# Side-chain replacements in a minibinder against a Burkholderiales response regulatory domain

The target is a response regulatory domain-containing protein from Burkholderiales, possibly a single domain of it.

Target sequence: MVCIVDDDEAIRLATADLVSSLGWDAYAFASAEEFLASACVEQTTCLISDVLMPGLSGLDLHNRLIELGCAPPTILMTAVLSAVPPAEIQAKIKANSIMALLEKPVDAAILAQYLALISGGP

Starting design, a 66-residue minibinder with three helices: SPAERREEKRRAYIALLQDLTPIFREFREKYAGMGLSTPEIVMRIAQDPEFLRRVEEAHAAFERRQ

Predicted structure:
């Protein structure tokens, strides 16, 4: 199950449609809080989240999932790379805590490659 | 203006995702029925030269909207 978190309704729906077109079960959430309150958290095989959102950021969301002991493979996305705190992102990548931070528009071939890797397991 | 630039990038990105979706669906269908798992299908799609060409064309159209 691939879960998508993005506060922009049009981007959220289009992203879910794209992921679904590859054959994944895609579930979309308007906020980190909505995702955290859902039954999907422990069943998520890959999380795709925007970083910059009202309320909890994608970084806050990922930190919360780590605290819960159920952080899945995670791809973070942003339209504004310069607005993302580089030290925290670098630390998460260095620790293998997230798969990637990708700037929108994401190369579709790169996204497909990441999605193929999560399904291959370790 | 910065706000107008952000909205233009947003609209272009939505259009790109919408253009990519039928391409993804078509190539998923190409590998459907071969007894492959979804990860195996996606791996094949990611390496398919025609898929890569179609994606490049969609990204090129997106760049022209910039």
């Amino acid at each position: 199950m691939v879960c998508i978190v993005d506060d922009d309704e049009a981007i959220r729906l289009a992203t879910a449609d794209l992921v679904s077109s590859l054959g994944w079960d895609a579930y979309a959430f308007a906020s980190a809080e909505e995702f955290l309150a859902s039954a999907c958290v422990e069943q998520t095989t890959c999380l795709i989240s925007d970083v910059l959102m009202p309320g909890l950021s994608g970084l806050d969301l990922h930190n919360r999932l780590i605290e819960l002991g159920c952080a899945p493979p995670t791809i973070l996305m942003t339209a504004v790379l310069s607005a993302v705190p580089p030290a925290e992102i670098q630390a998460k990548i260095k620790a293998n805590s997230i798969m990637a931070l990708l700037e929108k528009p994401v190369d579709a071939a790169i996204l497909a490659q990441y999605l193929a890797l999560i399904s291959g397991g370790p | 203006s910065p706000a107008e630039r952000r909205e233009e990038k947003r609209r272009a990105y939505i259009a790109l995702l919408q253009d990519l979706t039928p391409i993804f669906r078509e190539f998923r269908e190409k590998y459907a029925g071969m007894g492959l798992s979804t990860p195996e299908i996606v791996m094949r799609i990611a390496q398919d030269p025609e898929f890569l060409r179609r994606v490049e064309e969609a990204h090129a159209a997106f760049e022209r909207r910039q």

The site spans two helical stretches of the target, A10 to L22 and A108 to S119, and the adjoining loop residues D8, G23, W24 and K104 to D107. All structures and outcomes here are computed predictions, untested by experiment.

Each design is built on and compared with the current lead, initially the starting design. Replacements are always in the binder.

## Design 1: I14W/V42A

I14W/V42A scores far below the current lead. Beforehand, binder I14 rests on target A10 and I11, and V42 on target L22, W24 and A116. The variant cannot be placed reliably, so its contacts are unknown. Tryptophan may be too bulky at position 14, though this pair does not separate the two effects.

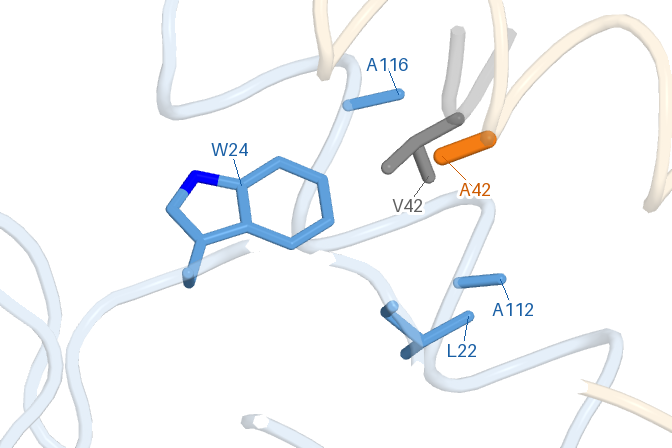
V42A beside target L22, W24, A112 and A116, with the old side chain gray, the new one orange and target residues blue. The close-ups each come from a single predicted structure, whose polar contacts are dashed; the text goes by what most predictions agree on, which may be fewer bonds.

## Design 2: I14P

With I14P, computed binding goes down sharply. Proline still meets target A10 and I11, so the contact partners do not explain the drop. It lacks a backbone NH and probably destabilizes binder helix 1.

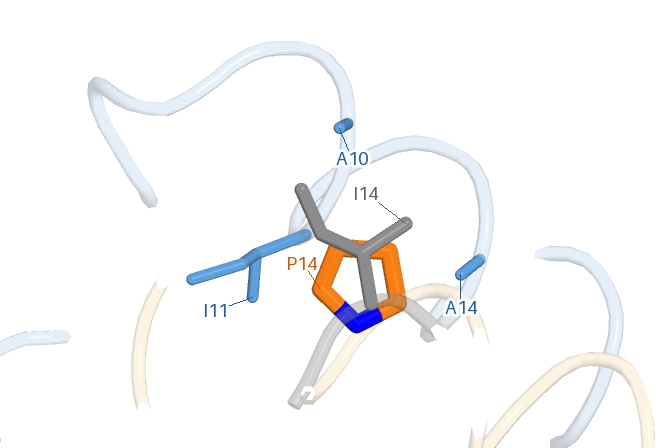
I14P with target A10, I11 and A14.

## Design 3: R28D/H59D

R28D/H59D is inferior by the score. Binder position 28 still touches target L22 but loses a hydrogen bond to its backbone and the contact with G23. Binder H59 lies against target D107 and hydrogen-bonds to the A108 backbone, whereas D59 brings a negative charge close to D107. Repulsion and lost contacts may both contribute.

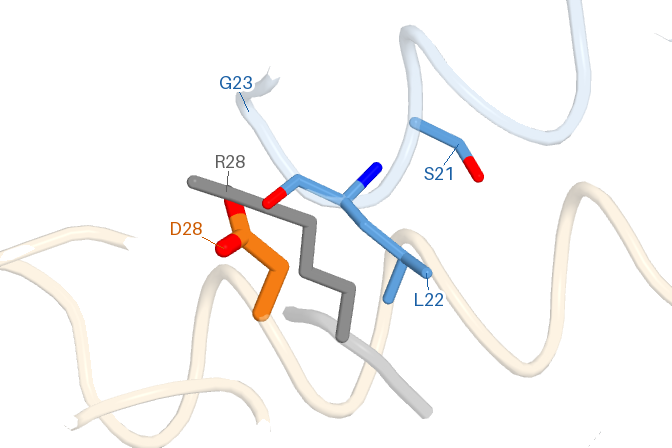
R28D near target S21, L22 and G23.

## Design 4: F24Y/R25H

F24Y/R25H is predicted to be strongly deleterious. Tyrosine keeps the phenylalanine's contacts with target L18, L22 and A108 and adds a hydrogen bond to the A109 backbone. Histidine only grazes target S21, where arginine sits closely. Neither replacement can be blamed alone, but an extra hydrogen bond evidently guarantees no gain.

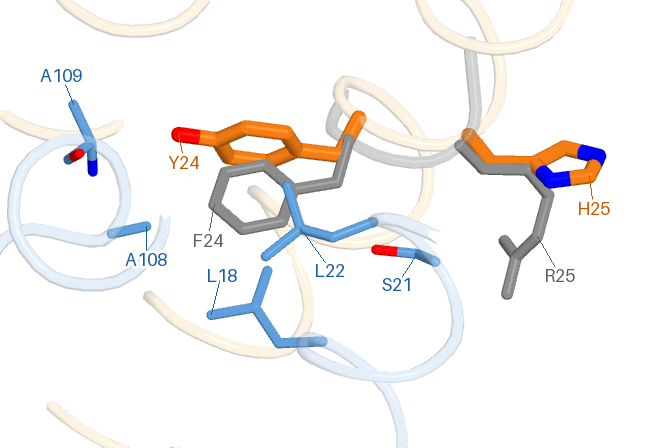
F24Y/R25H with target L18, S21, L22, A108 and A109.

## Design 5: V42A

V42A scores above the starting design and becomes the current lead. Alanine keeps target W24 and A116 and releases L22. Elsewhere, binder F51 gains target A109, while binder H59 loses its contacts with target D107 and A108. A smaller side chain may let helix 2 settle more comfortably. The result also points to I14W as the likely liability in design 1.

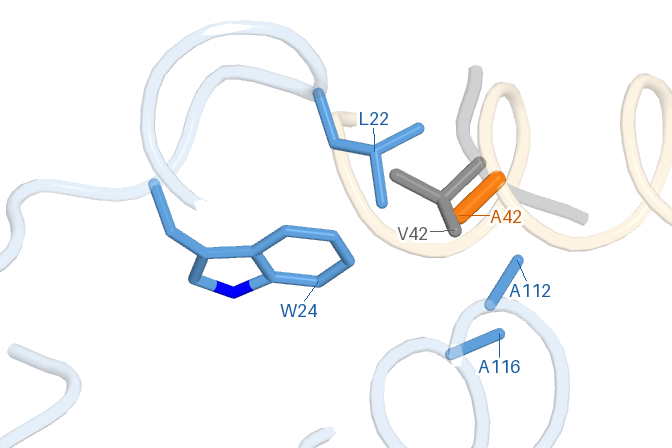
V42A facing target L22, W24, A112 and A116.

## Design 6: Y13L/A42V

By the model, Y13L/A42V is much less likely to bind. Valine restores the earlier contacts of binder positions 42 and 59, undoing a favorable replacement. Leucine touches target I11, K104 and P105 as tyrosine does. An aromatic ring may cover that patch better, but its share of the effect is not isolated.

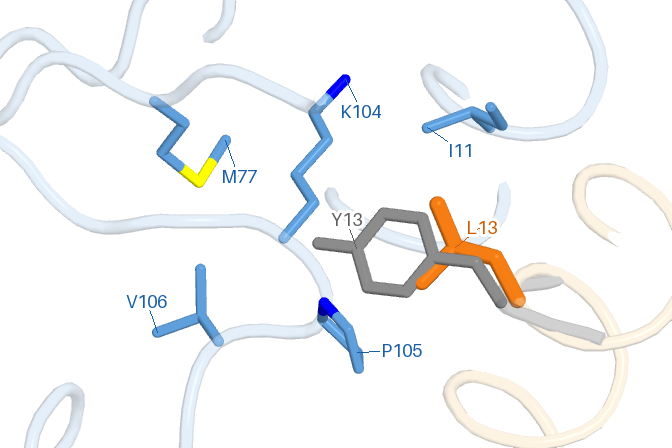
Y13L among target I11, M77, K104, P105 and V106.

## Design 7: R25E/F62I

R25E/F62I is far inferior to the current lead by the score. Glutamate lies against target S21, which R25 only brushes in this lead. Isoleucine loses the contact F62 makes with target P105, and binder R28 loses its hydrogen bond to the target L22 backbone. Aromatic rings stack well on proline, so removing this one is a plausible cost.

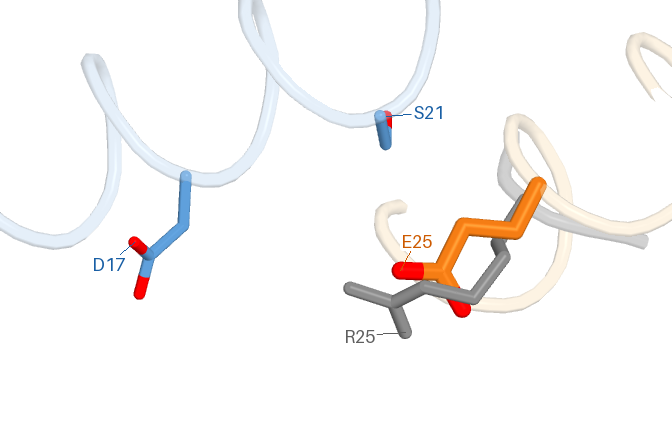
R25E near target D17 and S21.

## Design 8: S1G/E8R

Computed binding goes up with S1G/E8R, and both join V42A in the current lead. Neither position, in the N-terminal loop and helix 1 respectively, touches the target consistently before or after. Elsewhere, binder M43, A46 and H59 gain contacts with target Q113, A109 and P105, respectively. The effect appears indirect, and the contacts do not reveal its source.

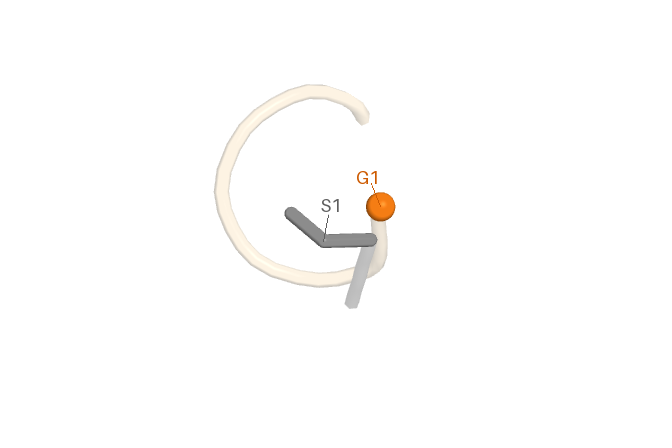
S1G, with no target residue close enough to draw.

## Design 9: A42L/F51D

A42L/F51D scores far below the current lead. Binder A42 rests on target W24, whereas leucine only skims L22, A112 and A116. In helix 3, aspartate gives up the contact between F51 and target A109. Bulk at 42 may hold helix 2 away, consistent with alanine outscoring valine, while a charge at 51 would poorly suit a nonpolar partner.

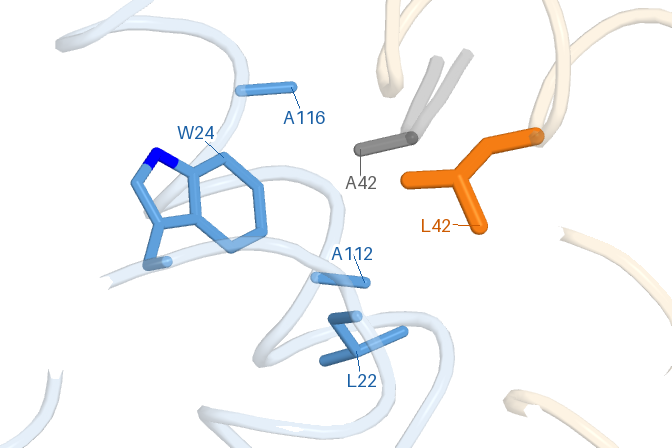
A42L with target L22, W24, A112 and A116.

## Design 10: L20E

L20E is predicted to be highly deleterious. Glutamate keeps the leucine's contact with target A108 and adds a hydrogen bond to its backbone, but sits close to target D107. Charge repulsion and the cost of stripping water from a carboxylate probably outweigh that bond.

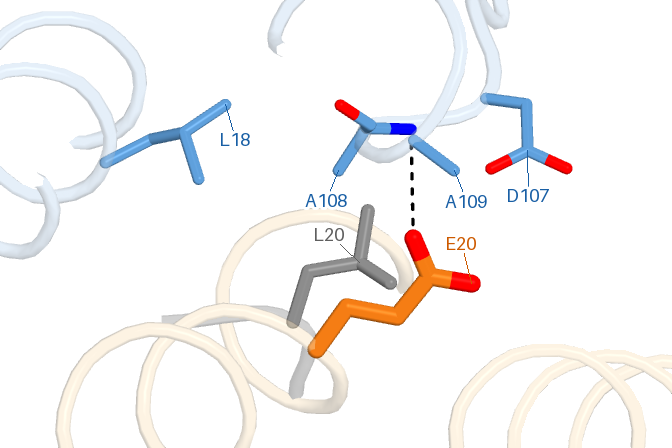
L20E beside target L18, D107, A108 and A109.

## Design 11: T21E/F24W

Computed binding goes down with T21E/F24W. Glutamate presses on target D17, L18 and S21, which threonine scarcely reaches. Tryptophan leaves target S21 and extends to L111, A112 and L115. Meanwhile, binder M43 and A46 lose target Q113 and A109, suggesting that larger side chains on helix 1 gain contact at the expense of helix 2.

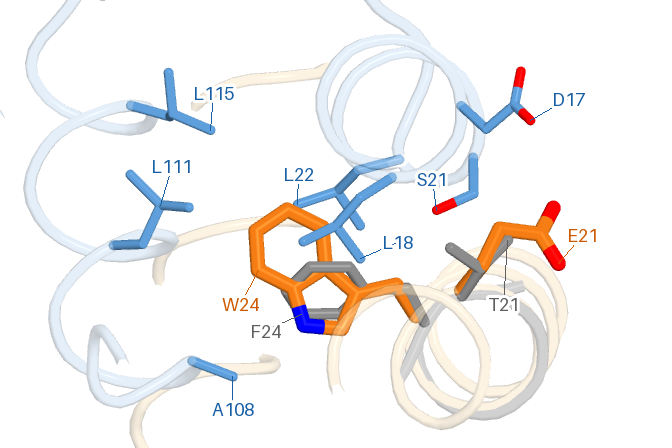
T21E/F24W with target D17, L18, S21, L22, A108, L111 and L115.

## Design 12: K9R/F24Y

K9R/F24Y is superior by the score, and both replacements enter the current lead. Binder K9 has no lasting target contact, whereas R9 hydrogen-bonds to the backbone of target K104. Tyrosine retains target L18, S21, L22 and A108, adds A112 and hydrogen-bonds to the A108 backbone.

Either new bond could help. F24Y also appears in design 4, where it accompanies R25H on a different lead and bonds to target A109, so its value may depend on context.

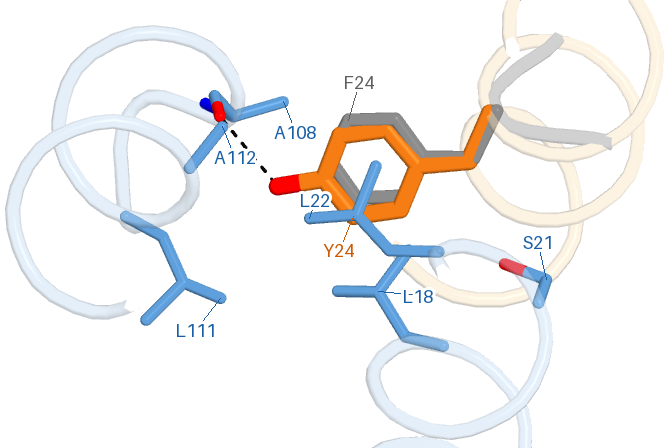
F24Y among target L18, S21, L22, A108, L111 and A112.

## Design 13: L17K/L20A

L17K/L20A makes binding far less likely, by the model. In the current lead, binder L17 covers target A14 and L20 covers target A108. No dependable complex emerges for the variant. Those small alanines probably need sizable nonpolar partners, which neither a charged lysine nor another alanine supplies.

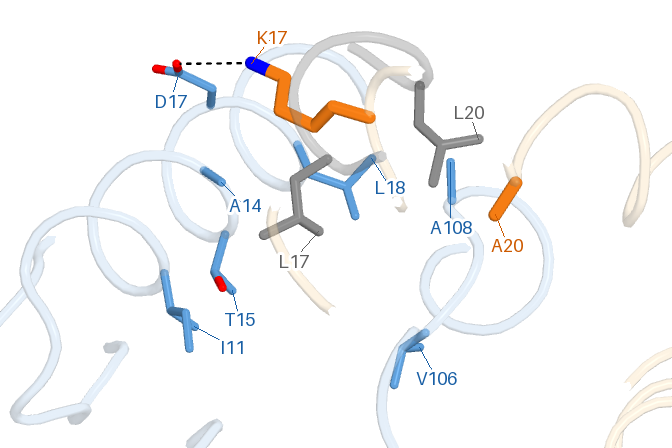
L17K/L20A with target I11, A14, T15, D17, L18, V106 and A108.

## Design 14: R9F/H59I

R9F/H59I scores much lower than the current lead. There, binder R9 hydrogen-bonds to the target K104 backbone, while H59 touches target P105 and bonds to the V106 backbone. Neither new side chain can form such bonds, which may loosen the hold on this loop. The variant's placement is too uncertain to confirm that.

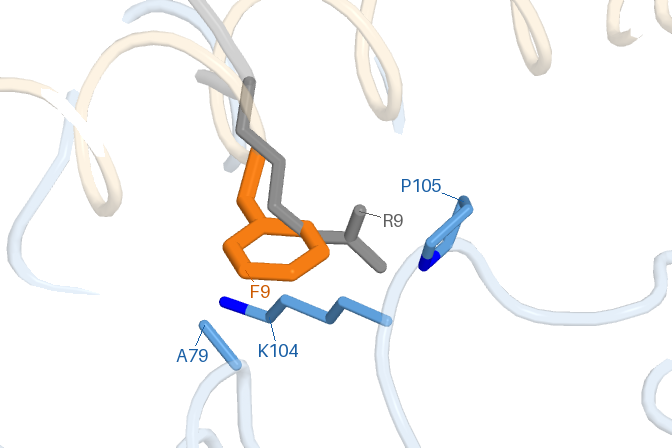
R9F near target A79, K104 and P105.

## Design 15: L17A/M43I

With L17A/M43I, computed binding falls steeply. Alanine only just reaches target A14, the leucine's partner. Binder M43 lies across target Q113, A116 and L117, while the shorter, branched isoleucine merely brushes A116. New hydrogen bonds to target T15 and the A79 backbone apparently cannot offset thinner packing on two binder helices.

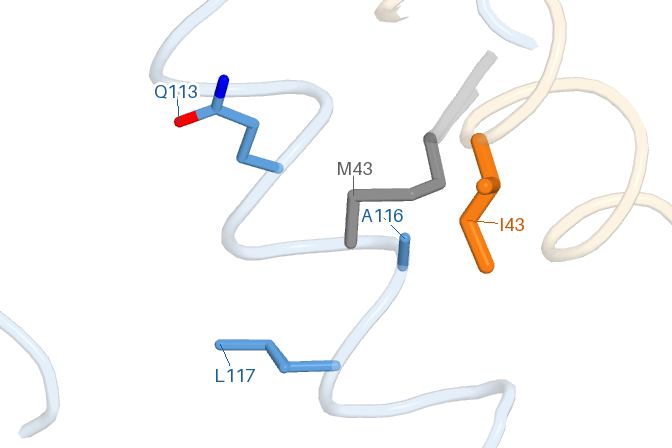
M43I facing target Q113, A116 and L117.

## Design 16: L20F/Y24M

L20F/Y24M is greatly inferior by the score. Phenylalanine keeps target A108 and adds L18 and D107. Methionine retains target L18, S21 and L22 but loses A108, A112 and the tyrosine's hydrogen bond. Position 24 thus stops bridging the two target helices, a likely cost, though crowding at 20 may also matter.

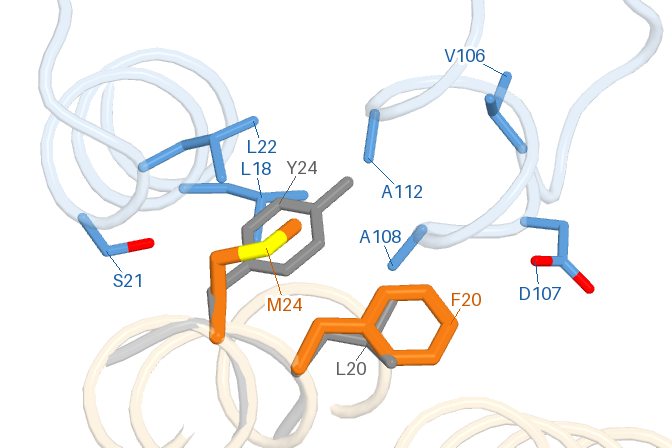
L20F/Y24M with target L18, S21, L22, V106, D107, A108 and A112.

## Design 17: R25M/F62L

The prediction for R25M/F62L is strongly deleterious. In the current lead, binder R25 meets target S21 and F62 meets target P105. The variant has no reliable bound arrangement to inspect. As in design 7, both positions change together, so their contributions remain unresolved.

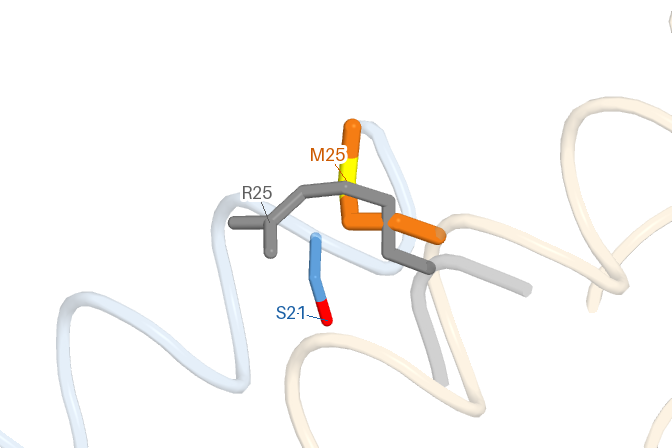
R25M beside target S21.

## The final design

Design 12 is the best overall. It carries S1G/E8R/K9R/F24Y/V42A, scores far above the start and has a confidently predicted interface.

Final sequence: GPAERRERRRRAYIALLQDLTPIYREFREKYAGMGLSTPEIAMRIAQDPEFLRRVEEAHAAFERRQ

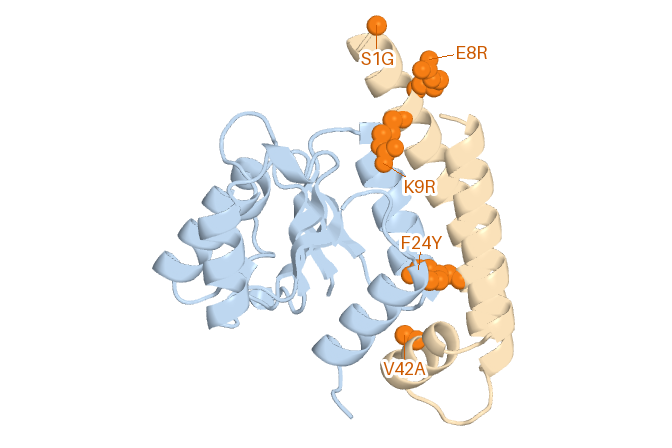
The final complex, with the target pale blue, the binder pale orange and side chains that differ from the start as orange spheres.

## What this target wants from a binder

The predictions favor a largely nonpolar face on binder helix 1: Y13 against target I11, K104 and P105, I14 against A10 and I11, and leucines at 17 and 20 over A14 and A108. At binder position 24, they favor phenylalanine or tyrosine spanning both target helices.

On binder helix 2, the clearest preference is a small alanine at 42, facing target W24. Evidence from paired replacements also supports a long, flexible M43 beside it and, on helix 3, aromatic F51 and F62 against target A109 and P105.

Around this core, the best-scoring design uses polar R9 and H59 to hydrogen-bond to the backbone of target K104 and V106. It also keeps binder R25 and R28 near target S21 to G23, and a salt bridge from binder R10, which is never varied, to target D8.

The predictions disfavor acidic side chains near target D107, proline and probably tryptophan at binder position 14, extra bulk at 42, and shortening or charging the leucines at 17 and 20. They tend to favor added contacts only when the existing packing on both target helices is preserved.